Q: What are the sequences?

A: The target, a gammaproteobacterial GTP-binding protein: MAKIPREYLQKRECLGGLVVLMDIRHPLKDLDQQMIEWAVSADLPVMLLLTKADKLSQSARSKQVKMVREAILPFQGDIQVEAFSAQNKIGIDKLAAKLDSWFAPLFV

The starting antibody Fv, numbered sequentially along each chain: VH: EVQLLESGGGLVQPGGSLRLSCAASGFTFRKYFMSWVRQAPGKGLELVSDIYSKSNNYATYYSDSVKDRFTISRDDSKNTLYLQMNSLRAEDTAVYYCTVLQNGRLAYWGQGTLVTVSS VL: DIQLTQSPSSLSASVGDRVTITCRASQSLGGYLPYFLHWYQQKPGKAPKLLIYRASSLESGVPSRFSGSGSGTDFTLTISSLQPEDFATYYCQHTYGLKTTFGGGTKVEIK

Q: Where is the site?

A: It spans helical target residues, including D30, E37, M67, E70 and A71, and loop residues, including D43 and P74 to Q76. All structures and outcomes here are computed, with no experiment behind them. Residues without a chain label belong to the target.

Q: The first candidate changes heavy-chain G to M at position 104, whose backbone hydrogen-bonds to P74, and light-chain P to S at non-contacting position 34. Which way does binding move?

A: Sharply downward, most likely. No reliable complex emerges. Methionine may be too long here, though losing proline could also matter.

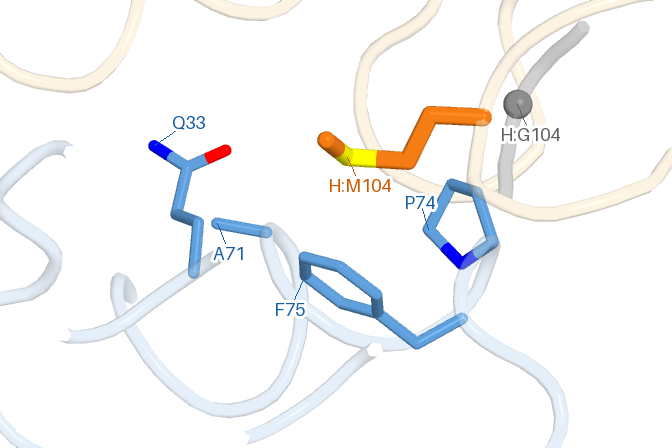
Heavy-chain G to M at position 104 near P74 and F75, with old side chains gray, new ones orange and target residues blue. Here and below, any dashes link polar atoms that lie close in one sampled model; some don't hold up in repeat predictions, and the text doesn't count them.

Q: Do light-chain G to E at position 31 and S to N at 57, neither in steady contact, help or hinder?

A: They improve predicted binding and become the baseline. Light-chain E31 hydrogen-bonds to H26 and light-chain N57 to D30, perhaps outweighing the lost backbone bond to P74.

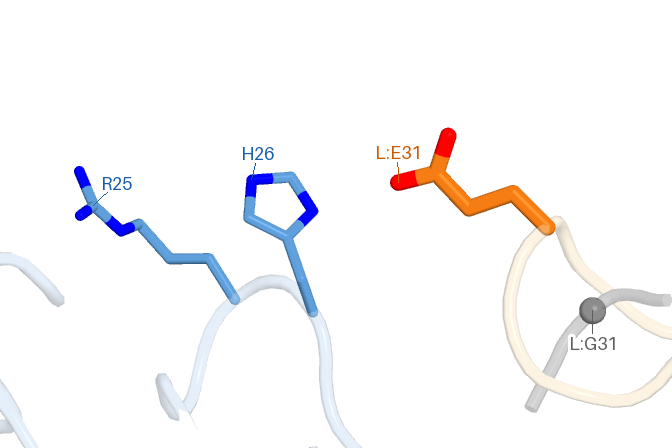
Light-chain G to E at position 31, near R25 and H26.

Q: Take heavy-chain F to W at position 33, against Q76, with light-chain Y to I at 32, against P27 and M67, and N to S at 57, bonded to D30. Does binding drop?

A: No, the prediction holds about steady, and the baseline stays. Tryptophan adds P74 packing and a Q76 hydrogen bond, and isoleucine adds L28, but serine only grazes D30. These may cancel.

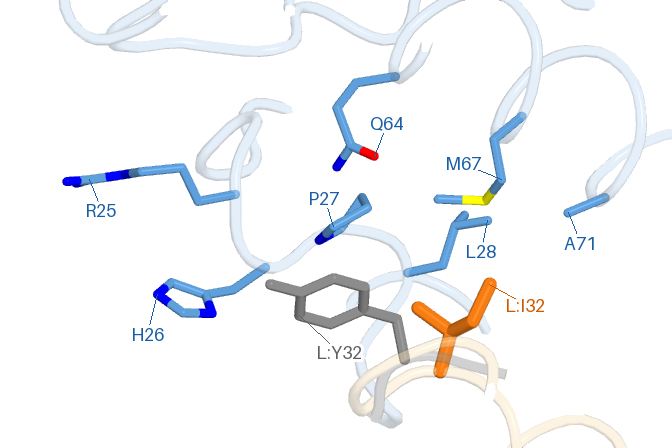
Light-chain Y to I at position 32, near P27, L28 and M67.

Q: Do heavy-chain G to A at position 104, now grazing P74, and light-chain G to D at non-contacting 30 undermine the baseline?

A: Yes, in the prediction. Alanine contacts P74 and F75 while aspartate finds no partner. The binder shifts, losing its H26 bond and some packing, which may explain the decline.

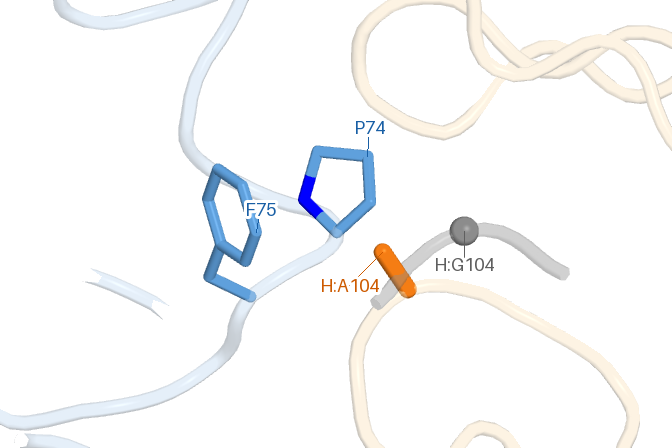
Heavy-chain G to A at position 104, near P74 and F75.

Q: Suppose that same glycine goes G to T at heavy-chain position 104, with light-chain Y to V at 32, against P27 and M67. Where does binding go?

A: Upward, most likely, and both mutations carry forward. Threonine packs against P74 and F75, valine keeps tyrosine's partners, and light-chain F36 reaches L28. Compact branched side chains may fit more snugly.

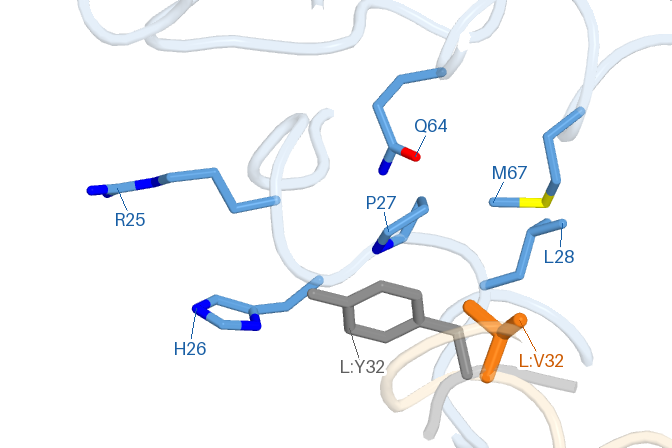
Light-chain Y to V at position 32, near P27 and M67.

Q: Next come heavy-chain R to Y at position 105, salt-bridged to E37, and light-chain E to D at 31, bonded to H26, and F to H at 36, against L28 and A71. Asset or liability?

A: A serious predicted liability. Aspartate keeps H26, but tyrosine hardly reaches E37 and histidine loses L28. Surrendering a charge pair and hydrophobic packing probably costs most.

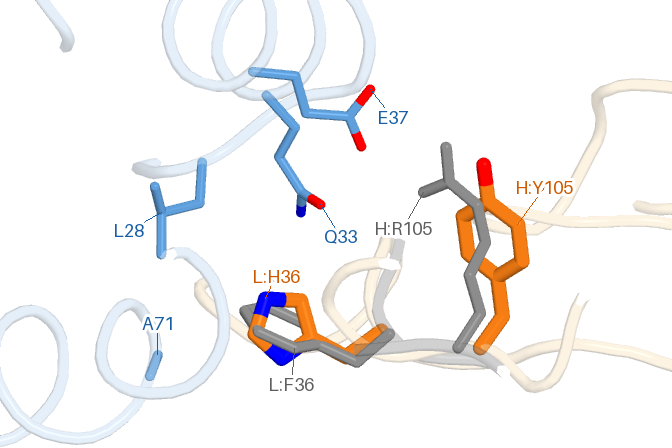
Light-chain F to H at position 36 and heavy-chain R to Y at 105, near L28, E37 and A71.

Q: Judge heavy-chain F to Y at position 33, against P74 and Q76, and T to L at 104, against P74 and F75, with light-chain T to V at 95, grazing P74. Does binding fall?

A: Yes, steeply in the model, with no dependable arrangement. Leucine, like methionine, may overcrowd heavy-chain position 104, though neither is tested alone.

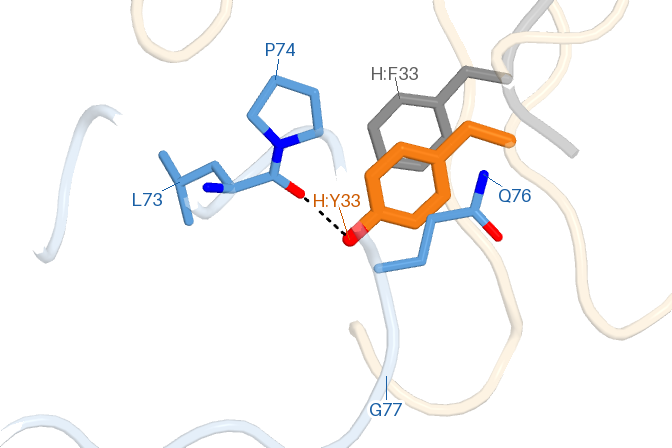
Heavy-chain F to Y at position 33, near P74 and Q76.

Q: Heavy-chain positions 31 and 105 form salt bridges with D43 and E37. Light-chain position 96 bonds to M67's backbone and touches M67, E70 and A71. Do K to M, R to M and Y to W, respectively, undermine the baseline?

A: Yes, severely, by prediction. The binder cannot be placed confidently, plausibly because two positive charges and a hydroxyl disappear together.

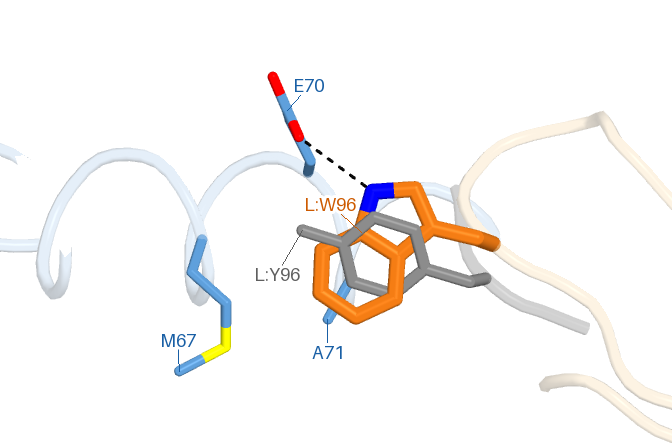
Light-chain Y to W at position 96, near M67, E70 and A71.

Q: Consider heavy-chain N to R at non-contacting position 56 and N to Q at 103, against E37 and F75, with light-chain L to Y at 98, against L73. Which direction?

A: Upward, the prediction says, making a new baseline. Arginine hydrogen-bonds to the backbone of L73, F75 and G77. Glutamine adds a bond to Q33's backbone, and tyrosine keeps L73. Longer hydrogen-bond donors seem to reach otherwise unused backbone.

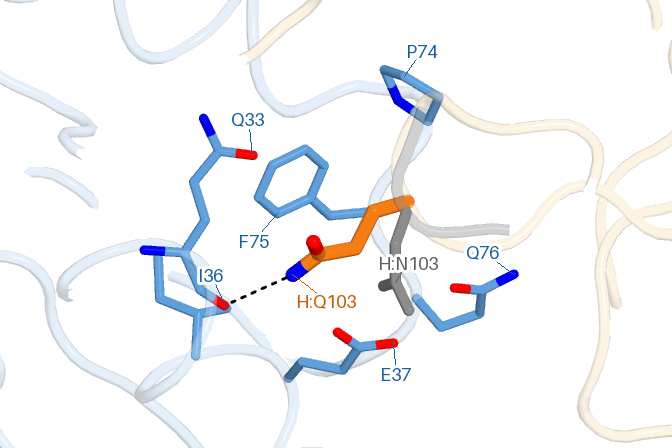
Heavy-chain N to Q at position 103, near Q33, E37 and F75.

Q: Try heavy-chain Y to G at position 32, grazing Q76, and R to Y at loop-bonding 56, with light-chain Y to F at 96, bonded to M67. Help or harm?

A: Major harm, as modelled. Glycine still grazes Q76, tyrosine trades arginine's backbone network for Q76, and phenylalanine keeps its packing but loses the hydrogen bond. The missing bonds likely matter.

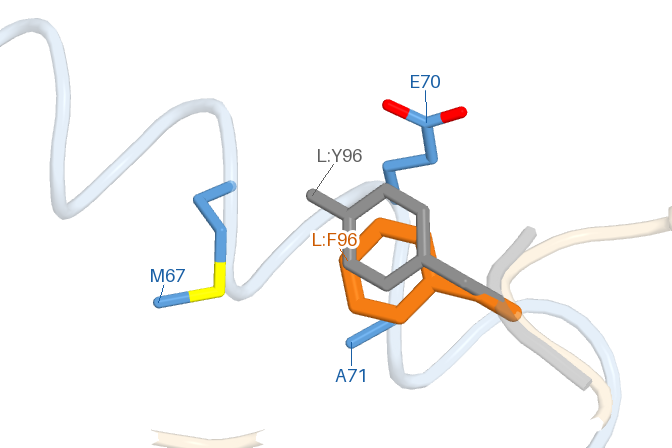
Light-chain Y to F at position 96, near M67, E70 and A71.

Q: Judge heavy-chain F to L at position 33, against P74 to Q76, with light-chain R to L at 54, salt-bridged to D30 and E37, and N to Y at 57, bonded to D30. Does binding drop?

A: Yes, a large drop is expected. Heavy-chain L33 misses F75, and both light-chain replacements merely rest against D30. Nonpolar packing probably serves that acid poorly.

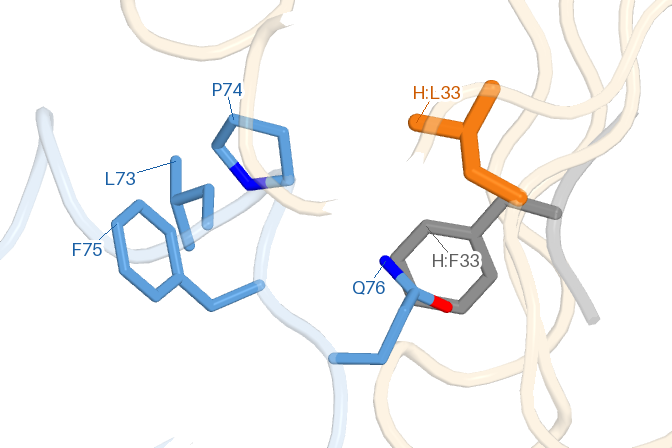
Heavy-chain F to L at position 33, near P74, F75 and Q76.

Q: Do heavy-chain L to N at position 101, backbone-bonded to Q76, and light-chain Y to G at 98, against L73, undermine the baseline?

A: Yes, heavily in the prediction. Asparagine bonds to Q76, but glycine leaves L73, the binder shifts, and heavy-chain F33 and Y52 lose packing. The tyrosine may brace this region.

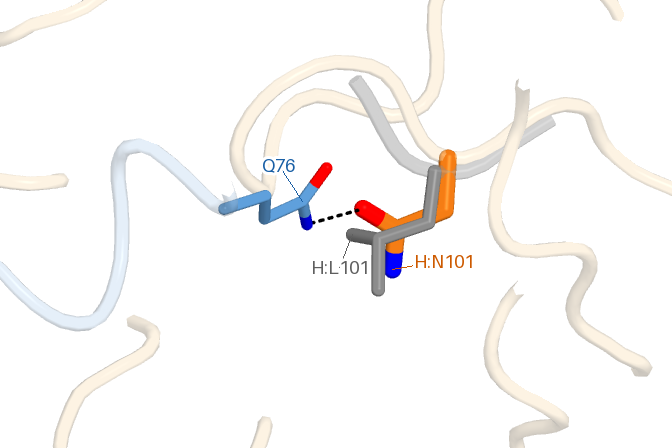
Heavy-chain L to N at position 101 near Q76, with the old binder overlaid on the new pose.

Q: Suppose Q76's partner goes L to F at heavy-chain position 101, with light-chain L to M at non-contacting 33 and Y to S at 96, against M67, E70 and A71. Which way?

A: Downward, most likely. The Q76 bond survives and methionine finds no partner. Serine loses M67 and only brushes E70 and A71, the likeliest cause.

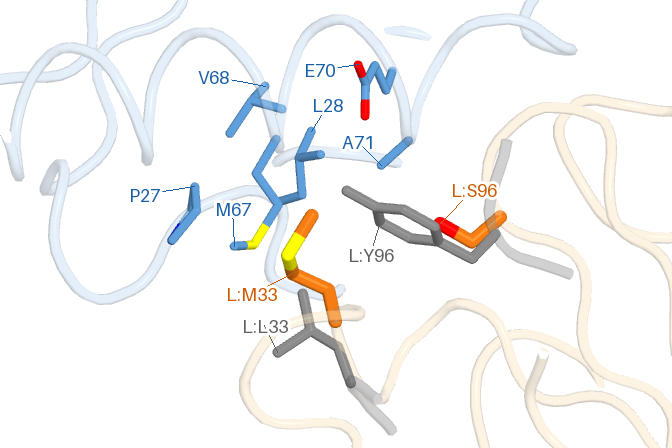
Light-chain Y to S at position 96 and L to M at 33, near M67, E70 and A71.

Q: Are heavy-chain T to S at position 104, against F75, and light-chain F to A at 36, against L28, A71 and F75, a benefit or a liability?

A: A large predicted liability, with no trustworthy complex. Shrinking both probably hollows out the packing around F75.

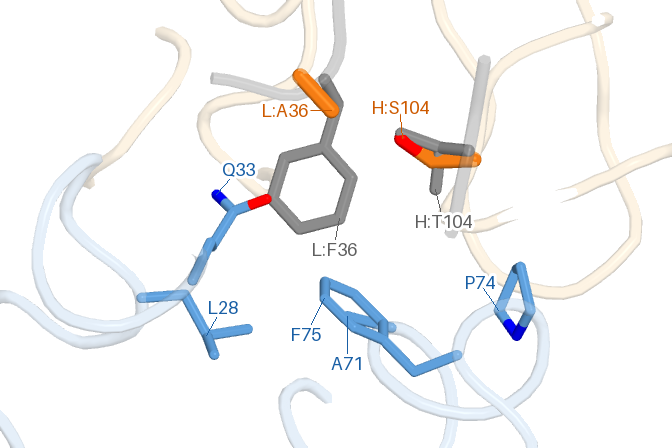
Light-chain F to A at position 36 and heavy-chain T to S at 104, near L28, A71 and F75.

Q: Judge light-chain F to V at that same position 36, with R to S at 54, paired with D30 and E37. Does binding fall?

A: Yes, computed binding plunges, and no convincing placement remains. Losing the ring, the charge or both could be responsible.

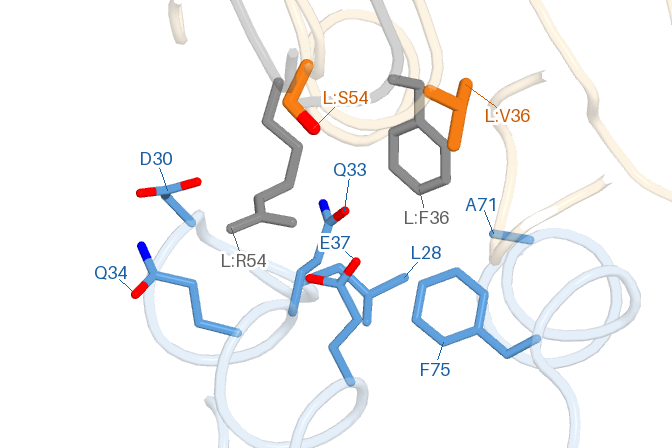
Light-chain R to S at position 54 and F to V at 36, near D30, E37 and F75.

Q: Do heavy-chain R to N at position 56, bonded to the L73 to G77 backbone, and Q to N at 103, bonded to Q33's, undermine the baseline?

A: Yes, predicted binding weakens. Both asparagines lose those bonds, presumably being too short. This reversal supports the arginine and glutamine jointly, without separating them.

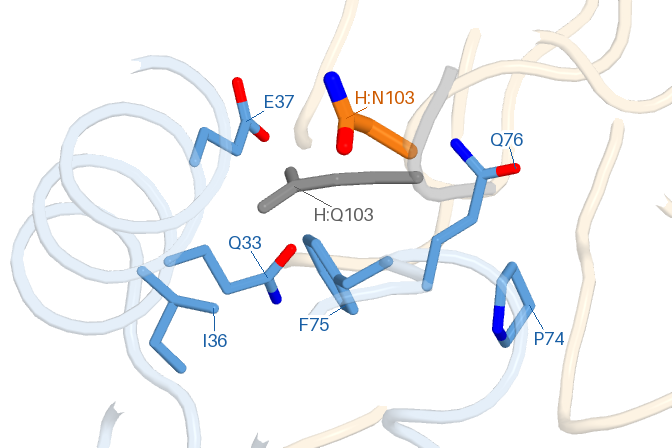
Heavy-chain Q to N at position 103, near Q33, E37 and F75.

Q: Which design is best overall?

A: The ninth candidate, predicted to bind far better than the start. It carries heavy-chain R56, Q103 and T104, and light-chain E31, V32, N57 and Y98.

Its sequence: VH: EVQLLESGGGLVQPGGSLRLSCAASGFTFRKYFMSWVRQAPGKGLELVSDIYSKSRNYATYYSDSVKDRFTISRDDSKNTLYLQMNSLRAEDTAVYYCTVLQQTRLAYWGQGTLVTVSS VL: DIQLTQSPSSLSASVGDRVTITCRASQSLGEVLPYFLHWYQQKPGKAPKLLIYRASNLESGVPSRFSGSGSGTDFTLTISSLQPEDFATYYCQHTYGYKTTFGGGTKVEIK

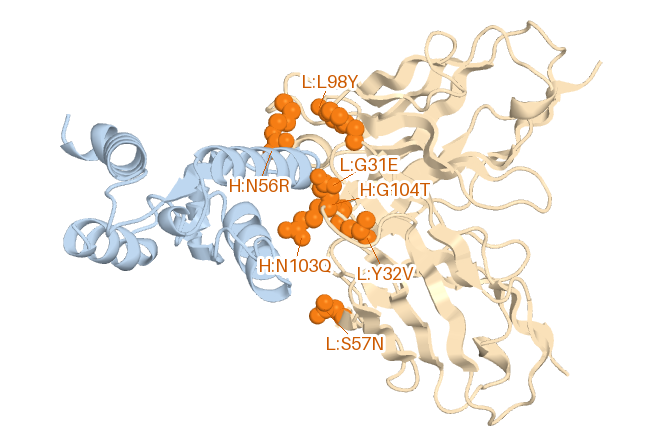
The final complex, target pale blue and binder pale orange, with changed side chains as orange spheres.

Q: What does this target want?

A: The predictions favor positive charges at light-chain 54 and heavy-chain 105 and 31, facing D30, E37 and D43, with a polar partner for D30 at light-chain 57. They favor aromatic rings at heavy-chain 33 and light-chain 36, 96 and 98, covering L28, A71 and L73 to F75, with a hydroxyl at light-chain 96. Long donors at heavy-chain 56 and 103 reach target backbone, while compact threonine suits heavy-chain 104.

They disfavor removing those charges, shrinking those rings, shortening those donors or putting long side chains at heavy-chain 104. Because the mutations come in groups, each individual preference remains an inference.